# A helical minibinder for an arsenate reductase, mutation by mutation

The binder covers a surface formed mainly by two helical stretches of a glutaredoxin-family arsenate reductase from Flavobacteriaceae. Tyrosine, alanine and leucine offer nonpolar surface here, alongside serines and charged side chains. Every structure and binding outcome described below is computed, not measured.

Target sequence: MGVFSDHNRQITCIYNSEDNRDVQTLAYIKASEKSVHSLDIANVQLTGTQWAELAERLNTRLCNIIDDKAIDKDIEHFDDSDCITILRQNPAALKGAIVFTKTKAKLVENPSKVLEFIDADSENIKKY

Starting binder sequence: SFDEIIEEFFESILEFLAQLVVATKGISPPLHQLAKSLFLGVVRMYNRFQRRVERRQRRRRRRQ

Computed backbone of the complex, before any changes:
Amino acid sequence: MGVFSDHNRQITCIYNSEDNRDVQTLAYIKASEKSVHSLDIANVQLTGTQWAELAERLNTRLCNIIDDKAIDKDIEHFDDSDCITILRQNPAALKGAIVFTKTKAKLVENPSKVLEFIDADSENIKKY
Amino acid sequence: SFDEIIEEFFESILEFLAQLVVATKGISPPLHQLAKSLFLGVVRMYNRFQRRVERRQRRRRRRQ
Repeated sequence: MGVFSDHNRQITCIYNSEDNRDVQTLAYIKASEKSVHSLDIANVQLTGTQWAELAERLNTRLCNIIDDKAIDKDIEHFDDSDCITILRQNPAALKGAIVFTKTKAKLVENPSKVLEFIDADSENIKKY
Repeated sequence: SFDEIIEEFFESILEFLAQLVVATKGISPPLHQLAKSLFLGVVRMYNRFQRRVERRQRRRRRRQ
């Protein structure tokens, strides 16, 4: 629970307004009638701690959220500090939109993949 | 592949319907309701299609 208790199912969308795929991802979320809080990283700078938390929520290595083709570098052996620096200097290096709630998070590169995330009936069907 | 053609078809329809839902909000309540119903209906069909594709892919890997 955050400081502002949320009684609605709110989805947070970290996106780049200059990336047409991210804009489409946000449009899908808005069309689903879910409450959405969007944060445009083209205009807002996240802290290193915030980037690290996002990677932890996604259960992935921090450097894995960077599109190495967008920055034309081999980042395979970079550490978290290097990759945070890249994201703070070049938000367009983020692979896709990061979409999360209190209980789940997803890095959405193909906008249609967010539809699995927001379909409540489909989200209740889990594989064991 | 055939699955990819179907997926691209769904994505084209979904993209259009999502824009229609957003564009009609607060302007035309009847059209907004219709667009919303169509969008969510197609979302359900798309998600069911994707689950079938994933199940097929899992079966192929286990047989190899």

From binder helix 1, L14, A18 and V21 lie against the target patch formed by Y28, A31 and L115. Helix 2 meets the same patch with F39, V43 and Y46. Polar binder residues reach the target's E33, S112, D119 and D121. Each trial is compared with the parent sequence, the best design at that point.

## Trial 1: E54D

E54D leaves computed binding about the same. Binder E54, in helix 2, sits near the like charge of target E116, while the shorter aspartate has no lasting target contact. Any repulsion it relieves appears to matter little, and the parent sequence keeps E54.

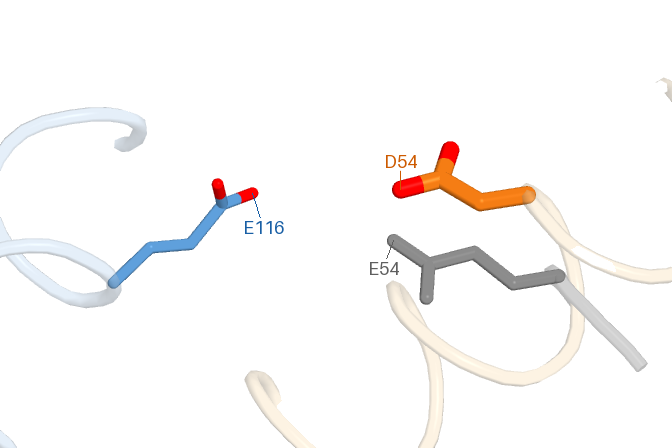
E54D beside target E116, with the old side chain in gray, the new one in orange and target residues in blue. These views use one predicted model apiece and draw its polar contacts as dashes; the description keeps to bonds found in a majority of the models.

## Trial 2: E11S+R44L

With E11S+R44L, computed binding goes down. In helix 1, E11 rests against target S112 and hydrogen-bonds to it, whereas serine only grazes target Y28 and S112. In helix 2, R44 gives up a salt bridge with target D121, and leucine merely brushes target D119. Either loss could be responsible, and neither mutation is kept.

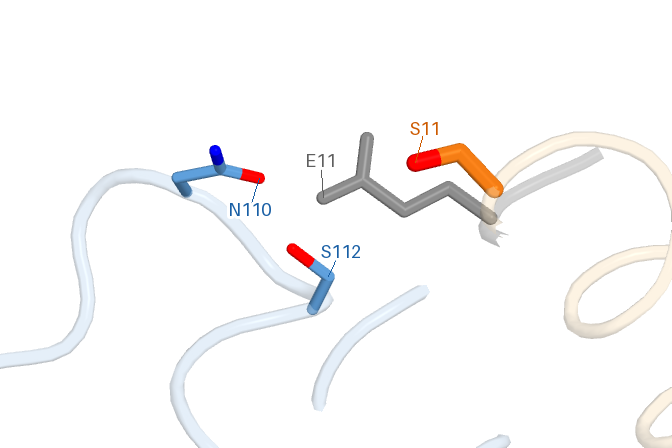
E11S with target N110 and S112.

## Trial 3: E11Y

Computed binding goes down with E11Y. The tyrosine still lies against target S112, but the hydrogen bond is gone. This suggests that bulk cannot stand in for the carboxylate's polar interaction, and E11 stays.

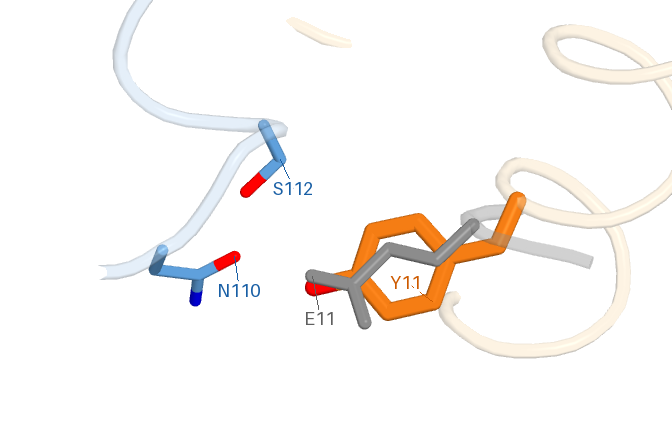
E11Y near target N110 and S112.

## Trial 4: E54S

Computed binding holds roughly steady with E54S. Serine removes the negative charge near target E116 and finds no stable partner. As with aspartate, this position seems to contribute little, and the parent sequence is unchanged.

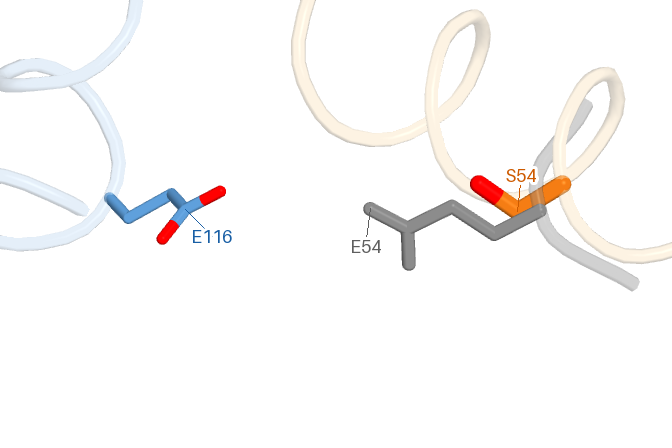
E54S shown with target E116.

## Trial 5: F9I+K36R

F9I+K36R makes computed binding go up. Position 9, in helix 1, has no persistent target contact with either side chain. In helix 2, R36 retains the lysine's packing and salt bridge with target E33 and adds a hydrogen bond to the backbone of target S32. Arginine's longer reach and extra hydrogen-bond donors plausibly explain the gain, although neither mutation is tested alone. Both enter the parent sequence.

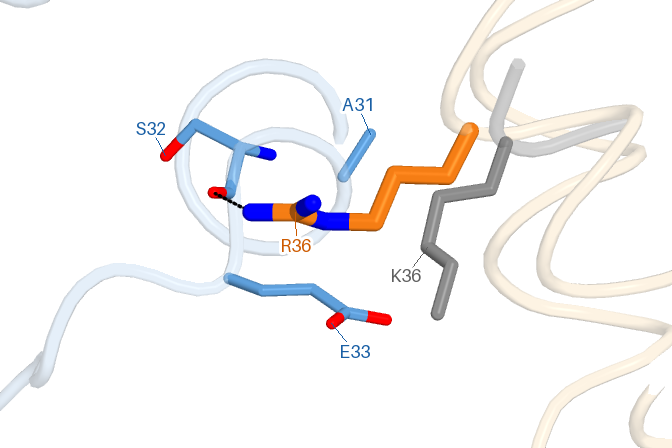
K36R with target A31, S32 and E33.

## Trial 6: E7D+N47D

Computed binding goes down sharply with E7D+N47D. In the parent sequence, E7 in helix 1 skims target N110 and S112, while N47 in helix 2 now rests against target E116 and D119. The variant cannot be placed reliably on the target. A new negative charge beside those acidic residues may be the cause, though E7D could contribute. Both mutations are dropped.

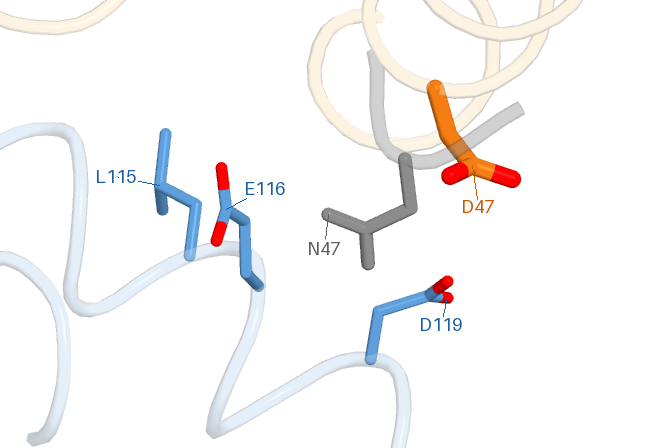
N47D with target L115, E116 and D119.

## Trial 7: R36K+F39I

R36K+F39I sends computed binding far down, and no dependable binding arrangement emerges. It replaces the arginine that engages target S32 and E33, along with the helix 2 ring that covers target Y28 and A31. Because the starting design docks with K36, suspicion falls mainly on F39I, whose branched side chain may not reproduce a flat aromatic surface. The parent sequence stands.

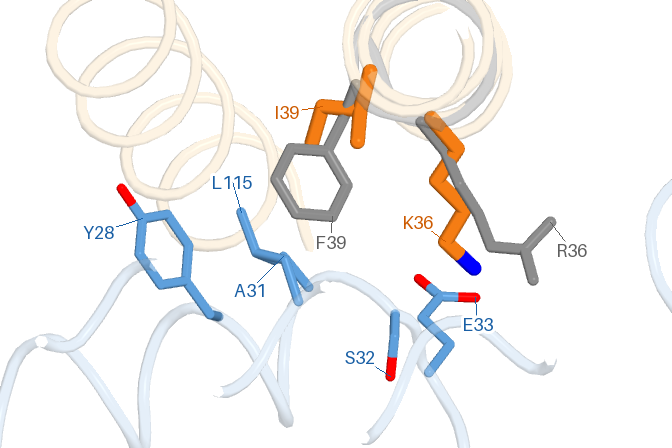
R36K+F39I overlaid on the earlier design's pose, with target Y28, A31, S32, E33 and L115.

## Trial 8: Y46Q+N47H

With Y46Q+N47H, computed binding goes down steeply. Binder Y46 hydrogen-bonds to target S112 and presses against S112 and L115, while N47 contacts target E116 and D119. The variant's placement is too uncertain to assign contacts. Glutamine can hydrogen-bond but lacks the ring, and histidine may fit poorly in place of asparagine. These effects cannot be separated, and neither mutation is retained.

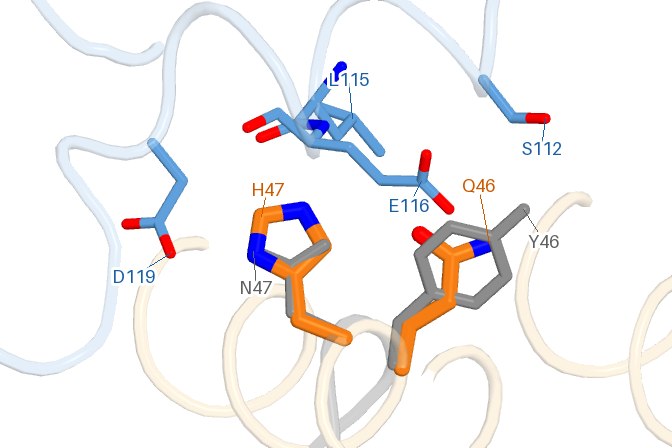
Y46Q+N47H superimposed on the earlier design's pose, with target S112, L115, E116 and D119.

## Trial 9: A18M

Computed binding goes up with A18M. The helix 1 alanine touches only target Y28, whereas methionine also reaches target A27. Its flexible, nonpolar chain probably fills space that alanine leaves open. Elsewhere, binder E7 gains a salt bridge with target K113, E11 a hydrogen bond to target N110, and L40 a contact with target S32, suggesting that the whole binder settles more closely. M18 joins the parent sequence.

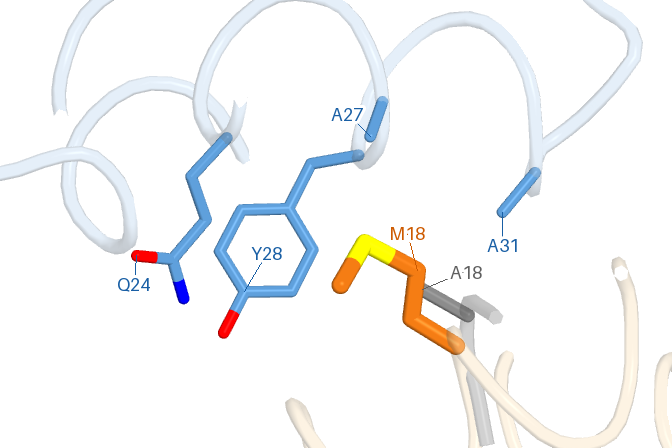
A18M among target Q24, A27, Y28 and A31.

## Trial 10: L14S

L14S drives computed binding far down. Binder L14 spans target Y28 and L115, linking the two helical stretches of the site. With a small, polar serine there, the prediction finds no convincing placement, which suggests that this nonpolar bridge anchors the interface. L14 stays.

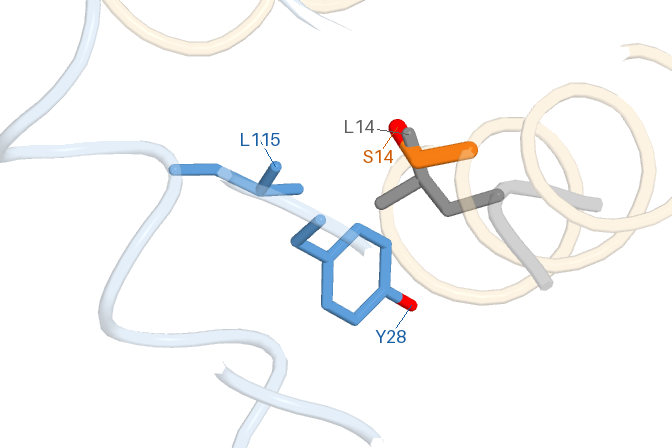
L14S with target Y28 and L115.

## Trial 11: E7H+R36N

Computed binding goes down heavily for E7H+R36N, leaving the binder's position unresolved. Histidine lacks the negative charge that pairs E7 with target K113, and asparagine lacks the charge and reach that R36 brings to target S32 and E33. Either change could account for the decline, and both are discarded.

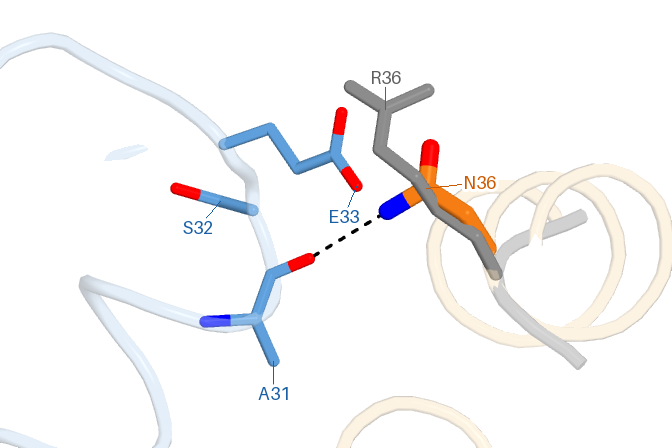
R36N near target A31, S32 and E33.

## Trial 12: E7N+Y46V

After E7N+Y46V, computed binding goes far down and no trustworthy complex is predicted. Asparagine removes the charge facing target K113. Valine has neither the hydroxyl nor the long ring that Y46 presents to target S112 and L115. The result echoes trial 8, though again the tyrosine is not changed alone. The parent sequence remains as it is.

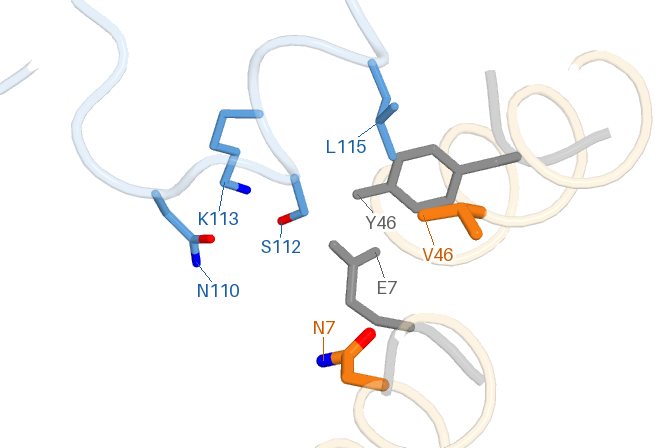
E7N+Y46V with target N110, S112, K113 and L115.

## Trial 13: E7D+E11D

E7D+E11D takes computed binding down. D7 preserves the salt bridge with target K113. D11 still hydrogen-bonds to target S112, but loses its packing there and its bond to target N110. The backbone of binder E15 gains a hydrogen bond to target Y28, without making up the difference. Since charge is conserved, the contacts point to shorter reach at position 11 as the likelier cost. Both glutamates stay.

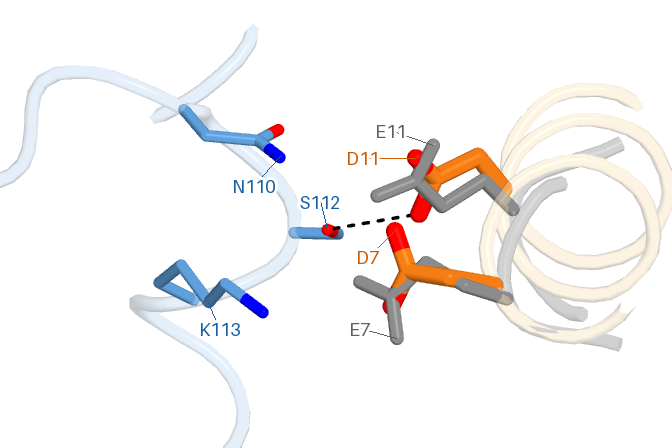
E7D+E11D beside target N110, S112 and K113.

## Trial 14: M18L+N47T

Computed binding goes down by a wide margin with M18L+N47T. Leucine contacts target A27 and Y28, as methionine does. T47 trades the asparagine's hydrogen bond to the target L115 backbone for packing and a hydrogen bond with target D119, and binder E11 loses its bond to target N110. These modest shifts do not readily explain so large a decline. The pair is set aside.

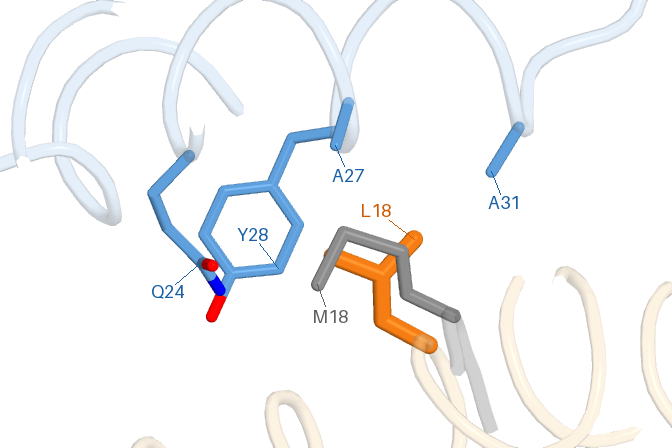
M18L with target Q24, A27, Y28 and A31.

## Trial 15: M18K+R36K

With M18K+R36K, computed binding goes down sharply and the binder has no well-defined seat. K18 puts a charge where methionine lies against target A27 and Y28, while K36 reverses an earlier mutation. Lysine at 36 is compatible with docking in the starting design, so partly burying a charge at 18 is the more probable cause. Neither is carried forward.

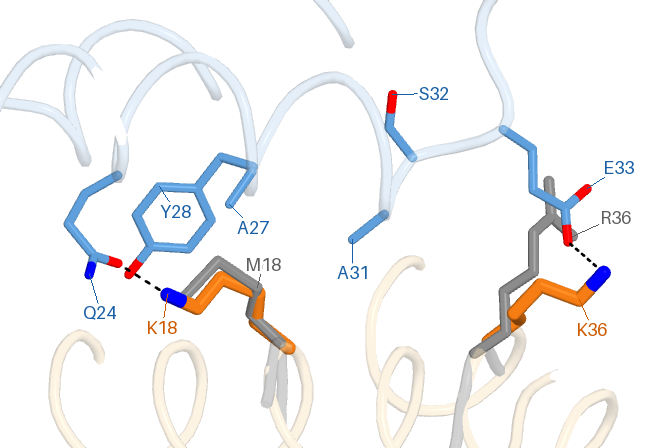
M18K+R36K with target Q24, A27, Y28, A31, S32 and E33.

## Trial 16: E7F+E11L

E7F+E11L pushes computed binding far down. F7 loses the salt bridge with target K113 and makes no lasting contact. L11 touches target S112, but its side chain cannot hydrogen-bond to S112 or N110. Binder L14 also comes away from target Y28 and L115, and V21 from target A31. The glutamates may therefore help hold helix 1 in place, and both are retained.

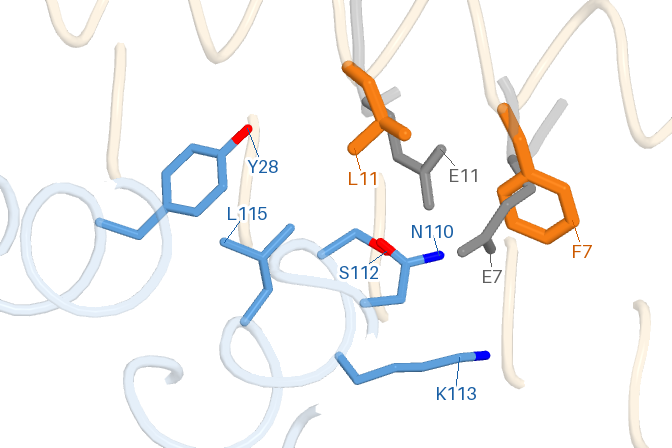
E7F+E11L with target Y28, N110, S112, K113 and L115.

## Trial 17: Y46R

Computed binding goes down steeply with Y46R, and no reliable bound arrangement remains. This single mutation isolates the tyrosine that meets target S112 and L115. Arginine can donate hydrogen bonds, but it probably cannot replace the ring's fit, a reading consistent with the glutamine and valine variants. Y46 stays.

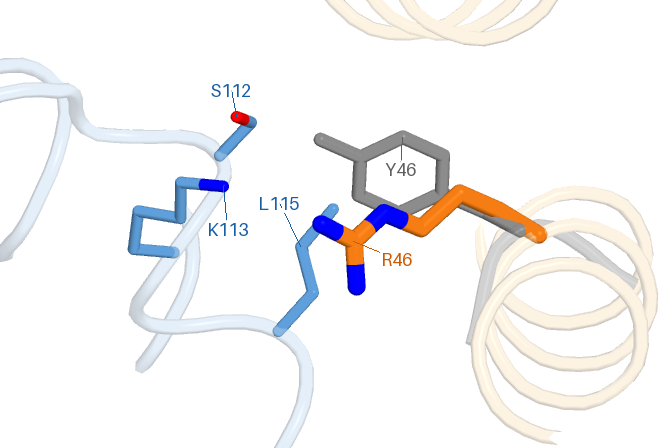
Y46R near target S112, K113 and L115.

## Trial 18: R36P

For R36P, computed binding goes far down. Proline still touches target E33 but forfeits the salt bridge and the hydrogen bond to the target S32 backbone. The polar links from binder E7, E11 and H32 to target K113, N110 and E33, respectively, also disappear, although N47 gains contacts with target E116 and D119. Proline may distort helix 2 and shift the interface. R36 is kept.

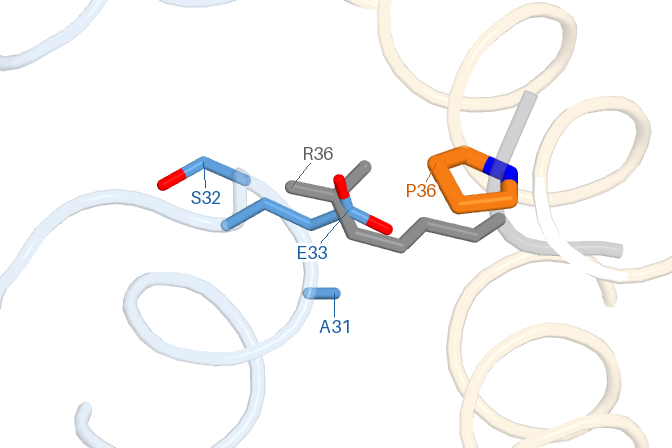
R36P with target A31, S32 and E33.

## Trial 19: E15F+I27K

Computed binding goes up with E15F+I27K. In helix 1, E15 only grazes target Q24 and Y28, whereas F15 rests against Q24 and hydrogen-bonds to Y28 through its own backbone. Binder E11 loses its packing against target S112 but keeps its hydrogen bonds. Binder position 27, in the loop, has no stable target contact before or after. The ring's added surface is a plausible source of the gain, but its effect is not isolated. Both mutations are kept.

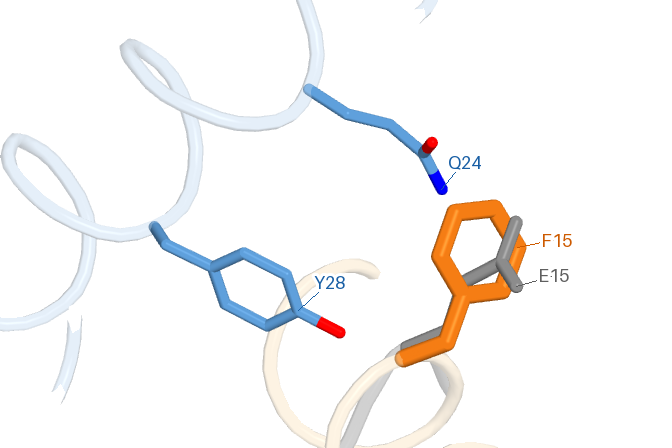
E15F with target Q24 and Y28.

## F9I+E15F+A18M+I27K+K36R

The design from trial 19 is the best overall. Its computed binding is far above that of the starting design, and its interface is predicted with confidence.

Final binder sequence: SFDEIIEEIFESILFFLMQLVVATKGKSPPLHQLARSLFLGVVRMYNRFQRRVERRQRRRRRRQ

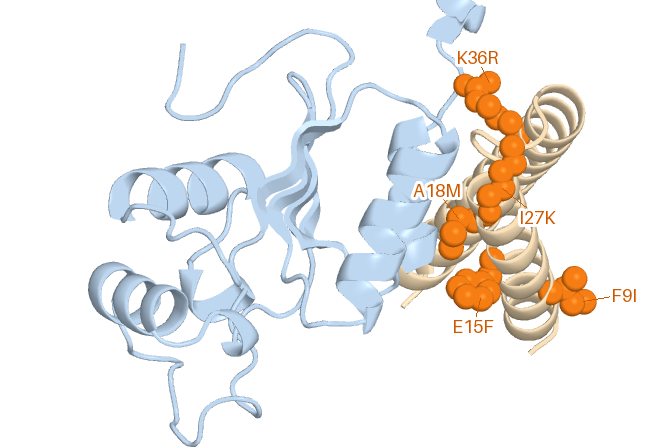
The final complex, with the target in pale blue, the binder in pale orange and side chains that differ from the start as orange spheres.

## What the predictions favor on this surface

The predictions favor a nonpolar core over target A27, Y28, A31 and L115. Single mutations support leucine at binder position 14, methionine over alanine at 18, and tyrosine at 46, which also hydrogen-bonds to target S112. Phenylalanines at 15 and 39 appear suitable too, though that evidence comes from paired mutations.

Around this core, long charged side chains are favored: R36 for target E33 and the S32 backbone, E11 for target N110 and S112, and probably an acid at 7 for target K113. Asparagine is the safest choice at 47, although it is never changed alone, while position 54 tolerates aspartate or serine.

The predictions argue against small polar or charged residues in the core, shortening or removing the carboxylate at 11, and proline at 36. More tentatively, they argue against an acid at 47, beside target E116 and D119.